# Nanobody interface review: a Pandoraea DUF4936 protein

The target is a DUF4936 domain-containing protein from Pandoraea.

Target sequence: MDCYVYYRVSGAHADAARLAVTQLFALTATRFGVVGRLQRRADASSNDIANDSATWMERYDDVGPAFVPALAQMATECGVAALADGGRHVECFVDIPSSPHPCA

Starting nanobody, numbered sequentially along the chain: EVQLVESGGGLVQPGGSLTLSCAASGFTVSSQVMAWYRQAPGKKRELVAYISIIGFIYYMKSVKGRFTISRDNAKNSVYLQMNSLRAEDTAVYYCAALRWYKSFQYWGQGTLVTVSS

Every structure and binding outcome described here is computed, not measured.

## The CDR3 edge and the CDR2 loop

Round 1 makes Trp100→Asp in the binder's CDR3, and predicted affinity is far higher than for the starting design. The tryptophan lies against target Gly86 and Gly87, whereas the aspartate only grazes target Ala81, and binder Val33 loses its contact with target Ala82. Lost contacts do not explain a gain, though the bulky indole may be awkward to accommodate here. This variant becomes the incumbent, the design on which further mutations are made.

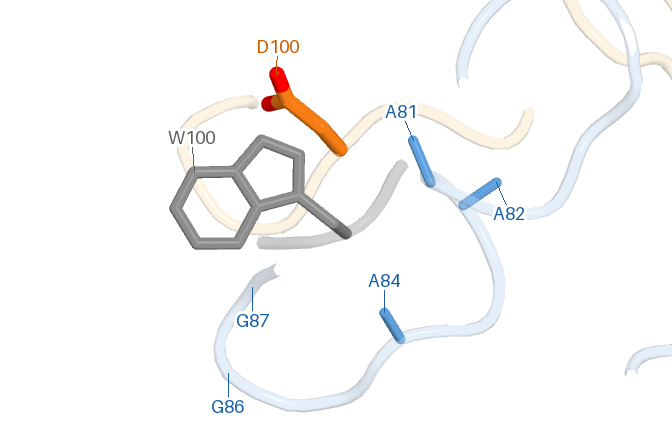
Trp100→Asp near target Ala81, Ala82, Gly86 and Gly87, with the old side chain gray, the new one orange and target residues blue. The close-ups each come from a single predicted structure, whose polar contacts are dashed; a bond that most other predictions lack is treated as absent in the text.

In round 2, Ser52→Tyr in CDR2 leaves predicted affinity far lower. The serine hydrogen-bonds to the backbone of target Glu77 and sits against target Cys78. With tyrosine, the binder cannot be placed reliably, which suggests that a site suited to a small hydroxyl has no room for a ring.

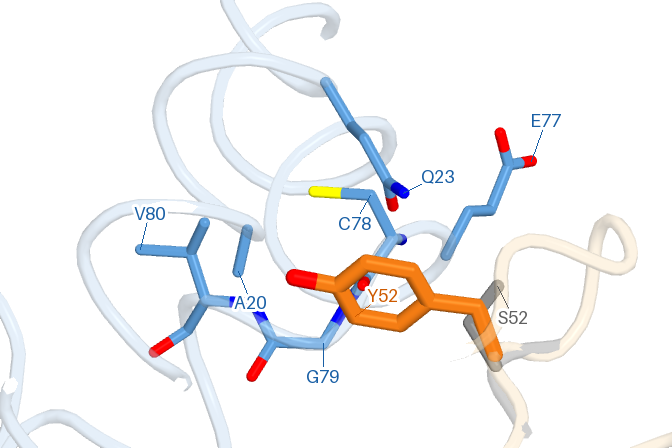
Ser52→Tyr, laid onto the incumbent's pose, beside target Glu77, Cys78 and Gly79.

Round 3 tries Ile54→Trp, and the modelled interface deteriorates sharply. The isoleucine touches target Leu27 and Glu77 and forms a main-chain hydrogen bond with the latter. No dependable binding pose emerges for the variant, perhaps because the indole prevents the close approach that this bond needs. Ile54 stays.

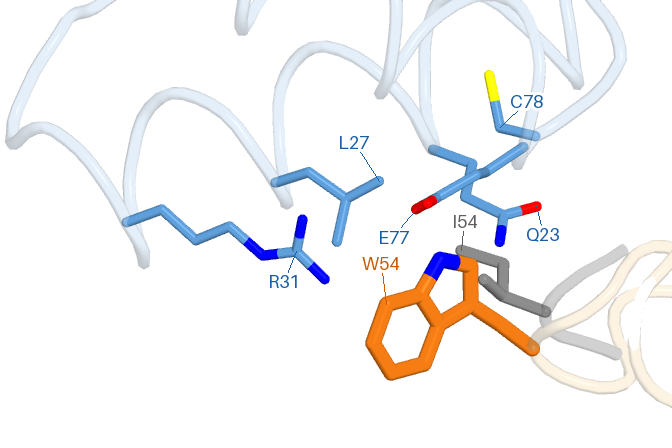
Ile54→Trp with target Leu27, Arg31, Glu77 and Cys78.

## CDR2 aromatics and CDR3 side chains

With Phe56→Tyr in round 4, predicted affinity is much lower. Both rings rest on target Gln23, Leu27 and Cys78, but the surroundings shift. Binder Tyr50 loses its hydrogen bond to the target Cys78 backbone and binder Ile54 leaves target Leu27, while binder Val33 and Tyr50 pick up target Ala82 and Ala16, respectively. The added hydroxyl may be costly to bury in this partly nonpolar patch.

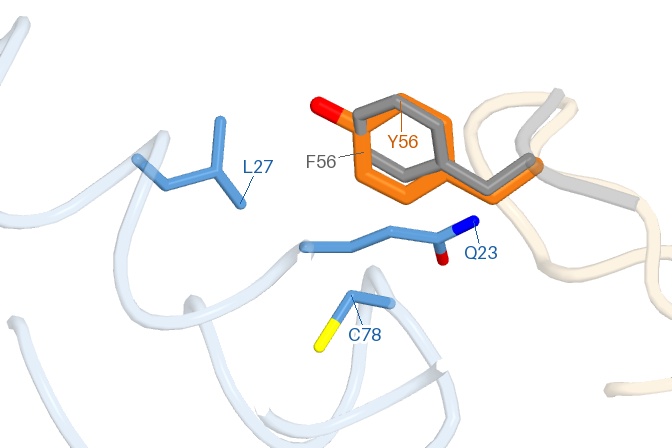
Phe56→Tyr among target Gln23, Leu27 and Cys78.

Round 5 combines Phe56→Ile with Ile57→Thr, and the modelled interface deteriorates greatly. Isoleucine at 56 keeps target Gln23 and Cys78 but misses Leu27, and binder Tyr50 again trades its hydrogen bond for contact with target Ala16. Position 57 goes from brushing target Leu19 and Gln23 to brushing Leu19 alone. The missing ring is the likelier cause, although this pair cannot separate the two mutations.

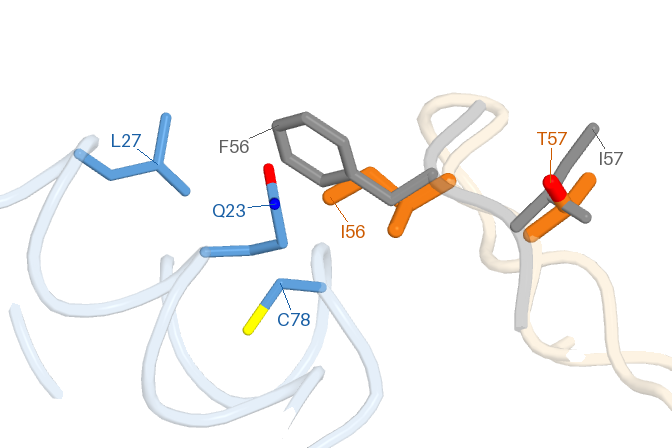
Phe56→Ile and Ile57→Thr with target Gln23, Leu27 and Cys78.

Tyr58→Leu and Tyr101→Met come together in round 6, giving far lower predicted affinity. In the incumbent, Tyr58 in CDR2 covers target Asp15, Ala16 and Leu19, while Tyr101 in CDR3 lies on target Gly86 and Gly87. The variant has no trustworthy pose. Flat rings plausibly suit surfaces formed by alanine and glycine, but either mutation could be responsible.

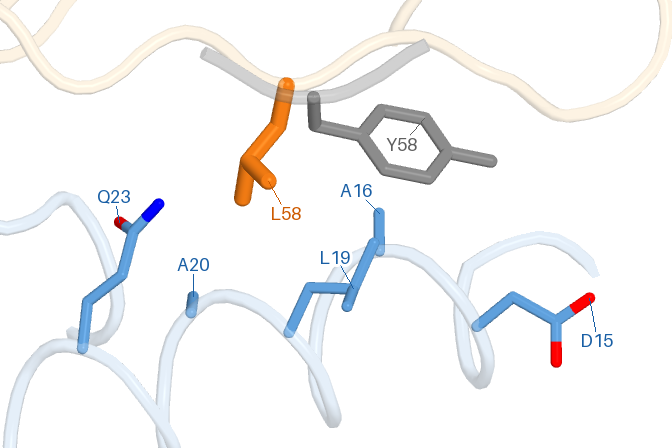
Tyr58→Leu beside target Asp15, Ala16 and Leu19.

Round 7 tests Phe56→Leu, and predicted affinity is lower. Leucine holds on to target Gln23 but exchanges Leu27 and Cys78 for Leu19 and Ala20. Binder Tyr50 loses its hydrogen bond while gaining target Ala16 and Leu83, and binder Ile54 gains target Gln23. Hydrophobicity alone seems insufficient, since leucine does not bridge target Gln23 and Cys78 as phenylalanine does.

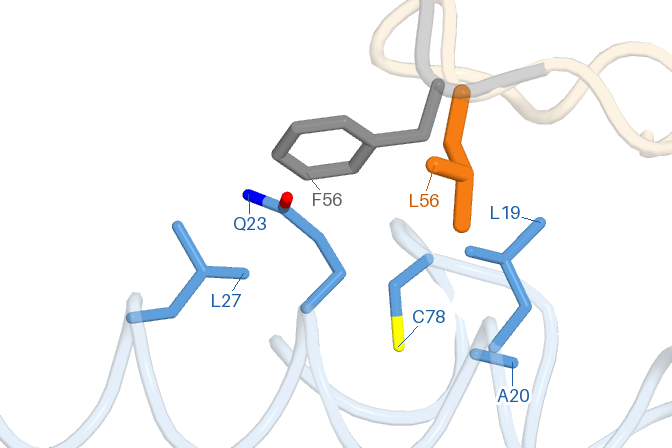
Phe56→Leu with target Leu19, Ala20, Gln23, Leu27 and Cys78.

The mutation in round 8 is Arg99→Val in CDR3, and the modelled interface deteriorates. Either side chain makes only glancing contact with target Ala82, and nothing changes elsewhere, so the contacts do not explain the loss. The incumbent keeps its arginine.

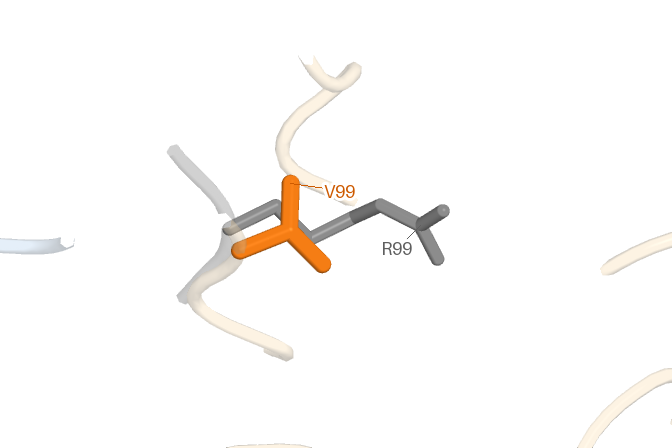
Arg99→Val, with no target residue close enough to be drawn.

Round 9 makes Phe56→Ile alone, and predicted affinity is far lower. Isoleucine touches target Leu19 and Gln23, giving up Leu27 and Cys78. Binder Tyr50 loses its hydrogen bond, and binder Ile54 parts from target Leu27. This mutation is therefore damaging without the threonine of round 5, probably because a short, branched side chain cannot replace the broad phenyl face.

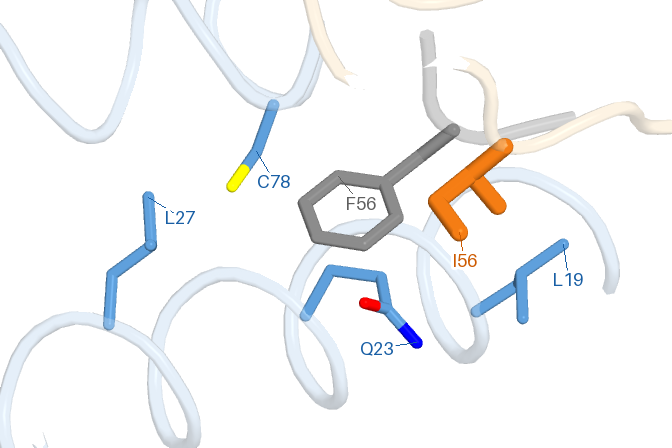
Phe56→Ile near target Leu19, Gln23, Leu27 and Cys78.

When round 10 pairs Ile57→Thr with Phe104→Gln, predicted affinity is higher. Thr57 keeps a faint contact with target Leu19 and drops the one with Gln23, while position 104 in CDR3 has no persistent target contact before or after. Both mutations make a peripheral side chain more polar, but the contacts do not account for the gain, and neither can take sole credit. Both join Asp100 in the incumbent.

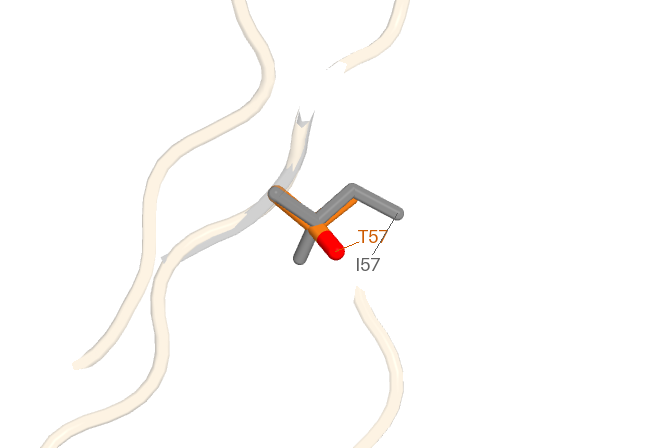
Ile57→Thr, with no target residue near enough to appear.

Round 11 introduces Tyr58→Arg, and the modelled interface deteriorates severely. The tyrosine's packing against target Asp15, Ala16 and Leu19 gives way to a complex with no reliable arrangement. Arginine could in principle pair with the aspartate, but this stretch of helix appears to favor an aromatic face over a flexible, charged chain.

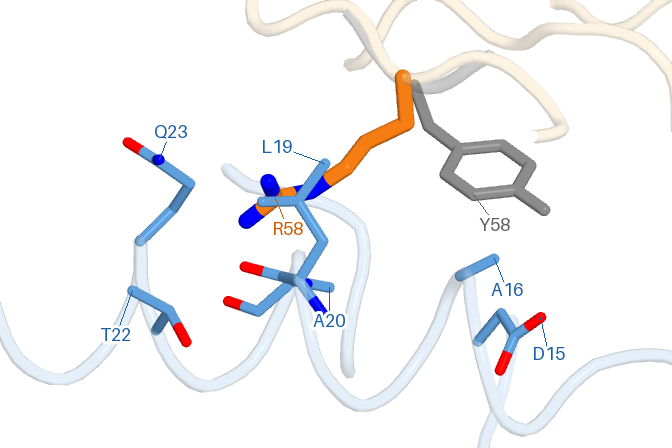
Tyr58→Arg, laid onto the incumbent's pose, near target Asp15, Ala16 and Leu19.

## CDR3 and CDR2 along the target's helices and loop

Tyr101→Asp in round 12 leaves predicted affinity essentially unchanged. The aspartate gives up the ring's contacts with target Gly86 and Gly87 and finds no lasting replacement. Meanwhile, binder Asp100 gains a hydrogen bond to target Thr76 and packing against Ala81, and binder Tyr50 reaches target Leu83. These gains may offset the loss. The incumbent retains Tyr101.

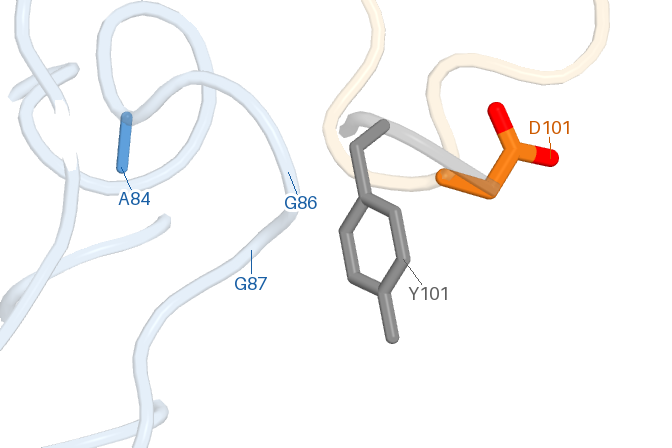
Tyr101→Asp beside target Ala84, Gly86 and Gly87.

In round 13, Leu98→Phe makes the modelled interface deteriorate markedly. Leucine only skims target Ala82 and Leu83, whereas phenylalanine presses against Ala82. However, binder Tyr101 comes away from target Gly86 and Gly87, and binder Tyr50 loses its hydrogen bond to target Cys78. The larger ring seems to gain its own contact by displacing others.

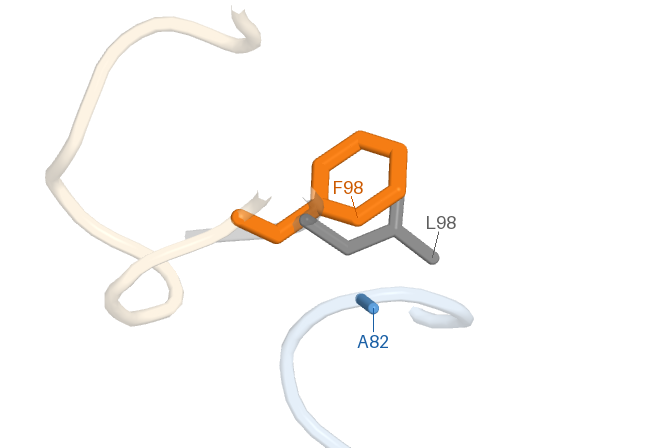
Leu98→Phe next to target Ala82, with the old binder laid onto the new pose.

Round 14 joins Ile53→Leu to Tyr58→Lys, and predicted affinity is far lower. In the incumbent, Ile53 contacts target Thr76 and Glu77 and shares a main-chain hydrogen bond with Glu77, while Tyr58 covers target Asp15, Ala16 and Leu19. The variant's placement is too uncertain to interpret. The result fits the other replacements of Tyr58, though the effect of Leu53 remains unresolved.

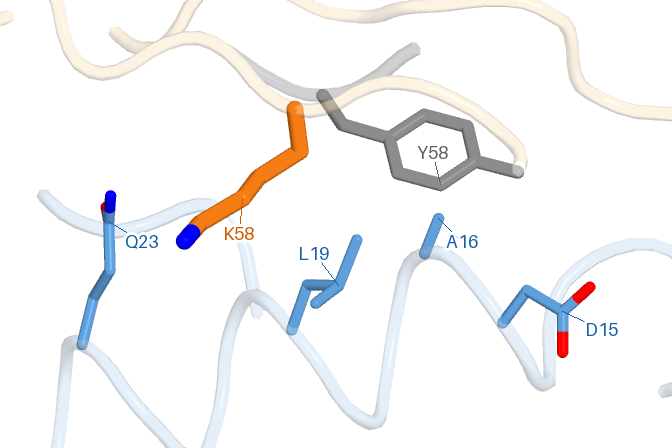
Tyr58→Lys with target Asp15, Ala16, Leu19 and Gln23.

For Phe56→Ile with Arg99→Asp, in round 15, predicted affinity is again much lower. Ile56 touches target Gln23 and Cys78 without reaching Leu27, and Asp99 loses the arginine's light touch on target Ala82. Binder Tyr50 swaps its hydrogen bond for packing against target Leu83, binder Ile54 exchanges target Leu27 for Cys78, binder Val33 gains target Ala82, and binder Tyr101 leaves target Gly86. Because Phe56→Ile causes a large drop by itself, little can be inferred about Asp99.

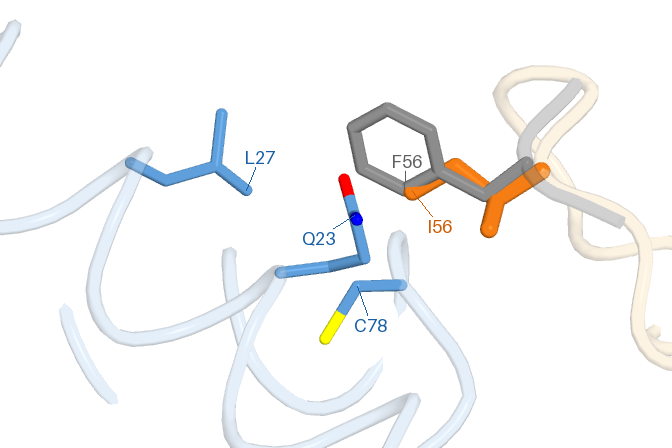
Phe56→Ile beside target Gln23, Leu27 and Cys78.

## CDR1 and the adjoining CDR2 strand

Round 16 makes Val33→Ala in CDR1, and the modelled interface deteriorates sharply. Valine lightly touches target Thr76 and Gly79, while alanine has no consistent target contact. So small a change hardly explains so large a loss, and the branched valine may also brace the neighboring binder loops.

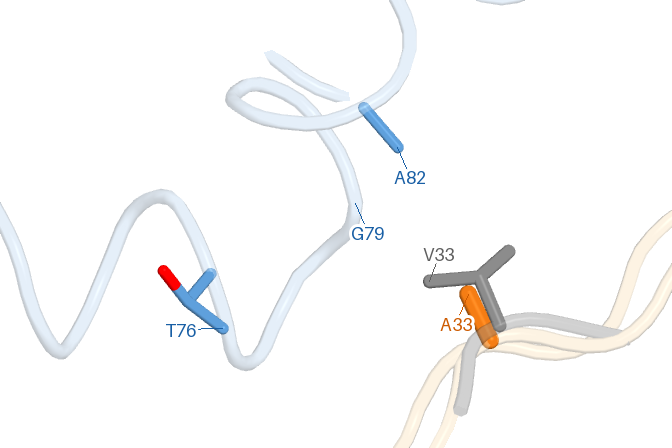
Val33→Ala near target Thr76, Gly79 and Ala82.

Ser52→Phe follows in round 17, with far lower predicted affinity. The mutation removes the hydroxyl that bonds to the target Glu77 backbone and adds bulk beside target Cys78, and no credible pose results. As with tyrosine in round 2, crowding and the lost hydrogen bond are both plausible causes.

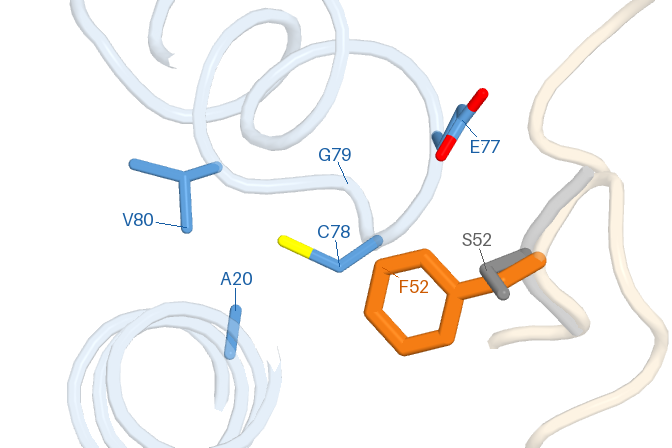
Ser52→Phe, laid onto the incumbent's pose, with target Glu77, Cys78 and Gly79.

Round 18 brings Gln32→Tyr in CDR1, and the modelled interface improves. Neither residue keeps contact with the target, so the effect is presumably indirect, perhaps through loop positioning. Binder Val33 now meets target Ala82, and binder Arg99 gains packing against target Thr76 and a main-chain hydrogen bond with target Ala82. Binder Tyr50 loses its bond to target Cys78, so that loss alone is unlikely to explain the earlier declines. Tyr32 is carried into the incumbent.

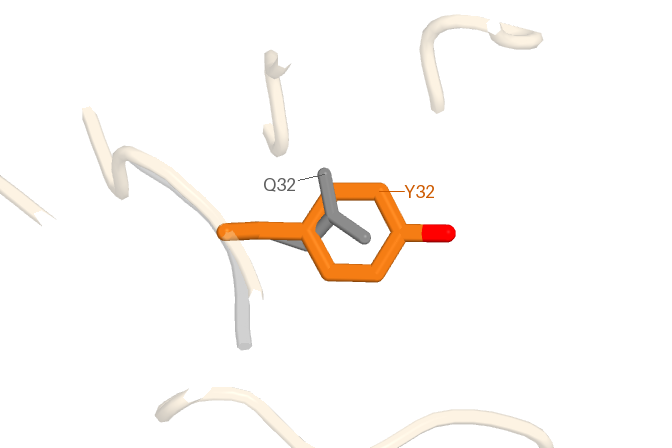
Gln32→Tyr, with no target residue within drawing range.

Round 19 combines Tyr50→Trp with Arg99→Thr, and predicted affinity is far lower. Tyr50 only brushes target Ala16, Ala20, Cys78 and Leu83, whereas tryptophan settles against target Ala20, Gly79 and Leu83. Thr99 merely grazes target Ala81 and Ala82, losing both the packing on target Thr76 and the main-chain bond. Those losses may outweigh the added packing, or the indole may itself fit poorly. Neither mutation is kept.

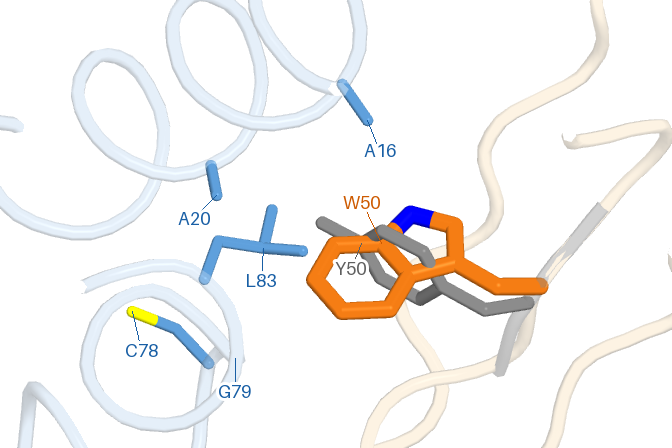
Tyr50→Trp among target Ala16, Ala20, Cys78, Gly79 and Leu83.

## The whole interface

The best design of the series is the incumbent from round 18, carrying Gln32→Tyr, Ile57→Thr, Trp100→Asp and Phe104→Gln. Its predicted affinity is far higher than that of the starting design, and its interface is modelled with confidence.

Final sequence: EVQLVESGGGLVQPGGSLTLSCAASGFTVSSYVMAWYRQAPGKKRELVAYISIIGFTYYMKSVKGRFTISRDNAKNSVYLQMNSLRAEDTAVYYCAALRDYKSQQYWGQGTLVTVSS

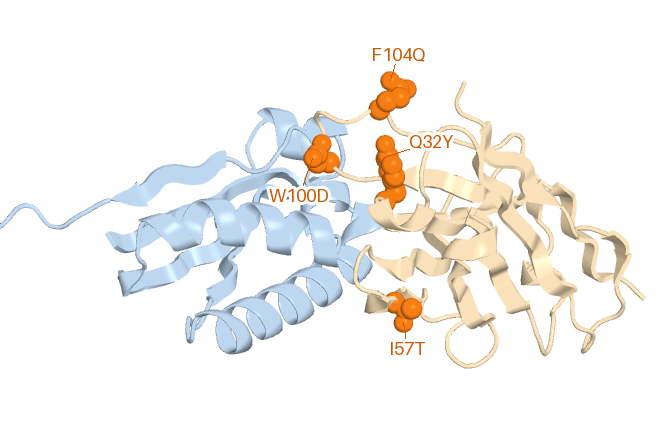
The final complex, with the target pale blue, the binder pale orange and the side chains that differ from the start as orange spheres.

The predictions favor an interface carried by CDR2. Binder Ser52 and the main chain of Ile53 and Ile54 hydrogen-bond to the backbone of target Glu77, an arrangement that appears to need a small polar residue at 52 and to suit moderate aliphatic side chains beside it. Position 56 prefers phenylalanine, spanning target Gln23 and Cys78, over tyrosine, leucine or isoleucine. Position 58 prefers tyrosine against target Asp15, Ala16 and Leu19. In the binder framework, Tyr37 and Leu47 engage target His13, although no round tests them.

Around this core, the models favor binder Val33 and Arg99 beside target Ala82, leucine over phenylalanine at 98, and aspartate over tryptophan at 100. Binder Tyr101 covers target Gly86 and Gly87 but can give way to aspartate with little predicted change. At the periphery, Tyr32 and the Thr57 and Gln104 pair are preferred. The changes to avoid are large rings at binder positions 52, 54, 98 and 100, replacement of Phe56 or Tyr58, and shortening of Val33 or Arg99.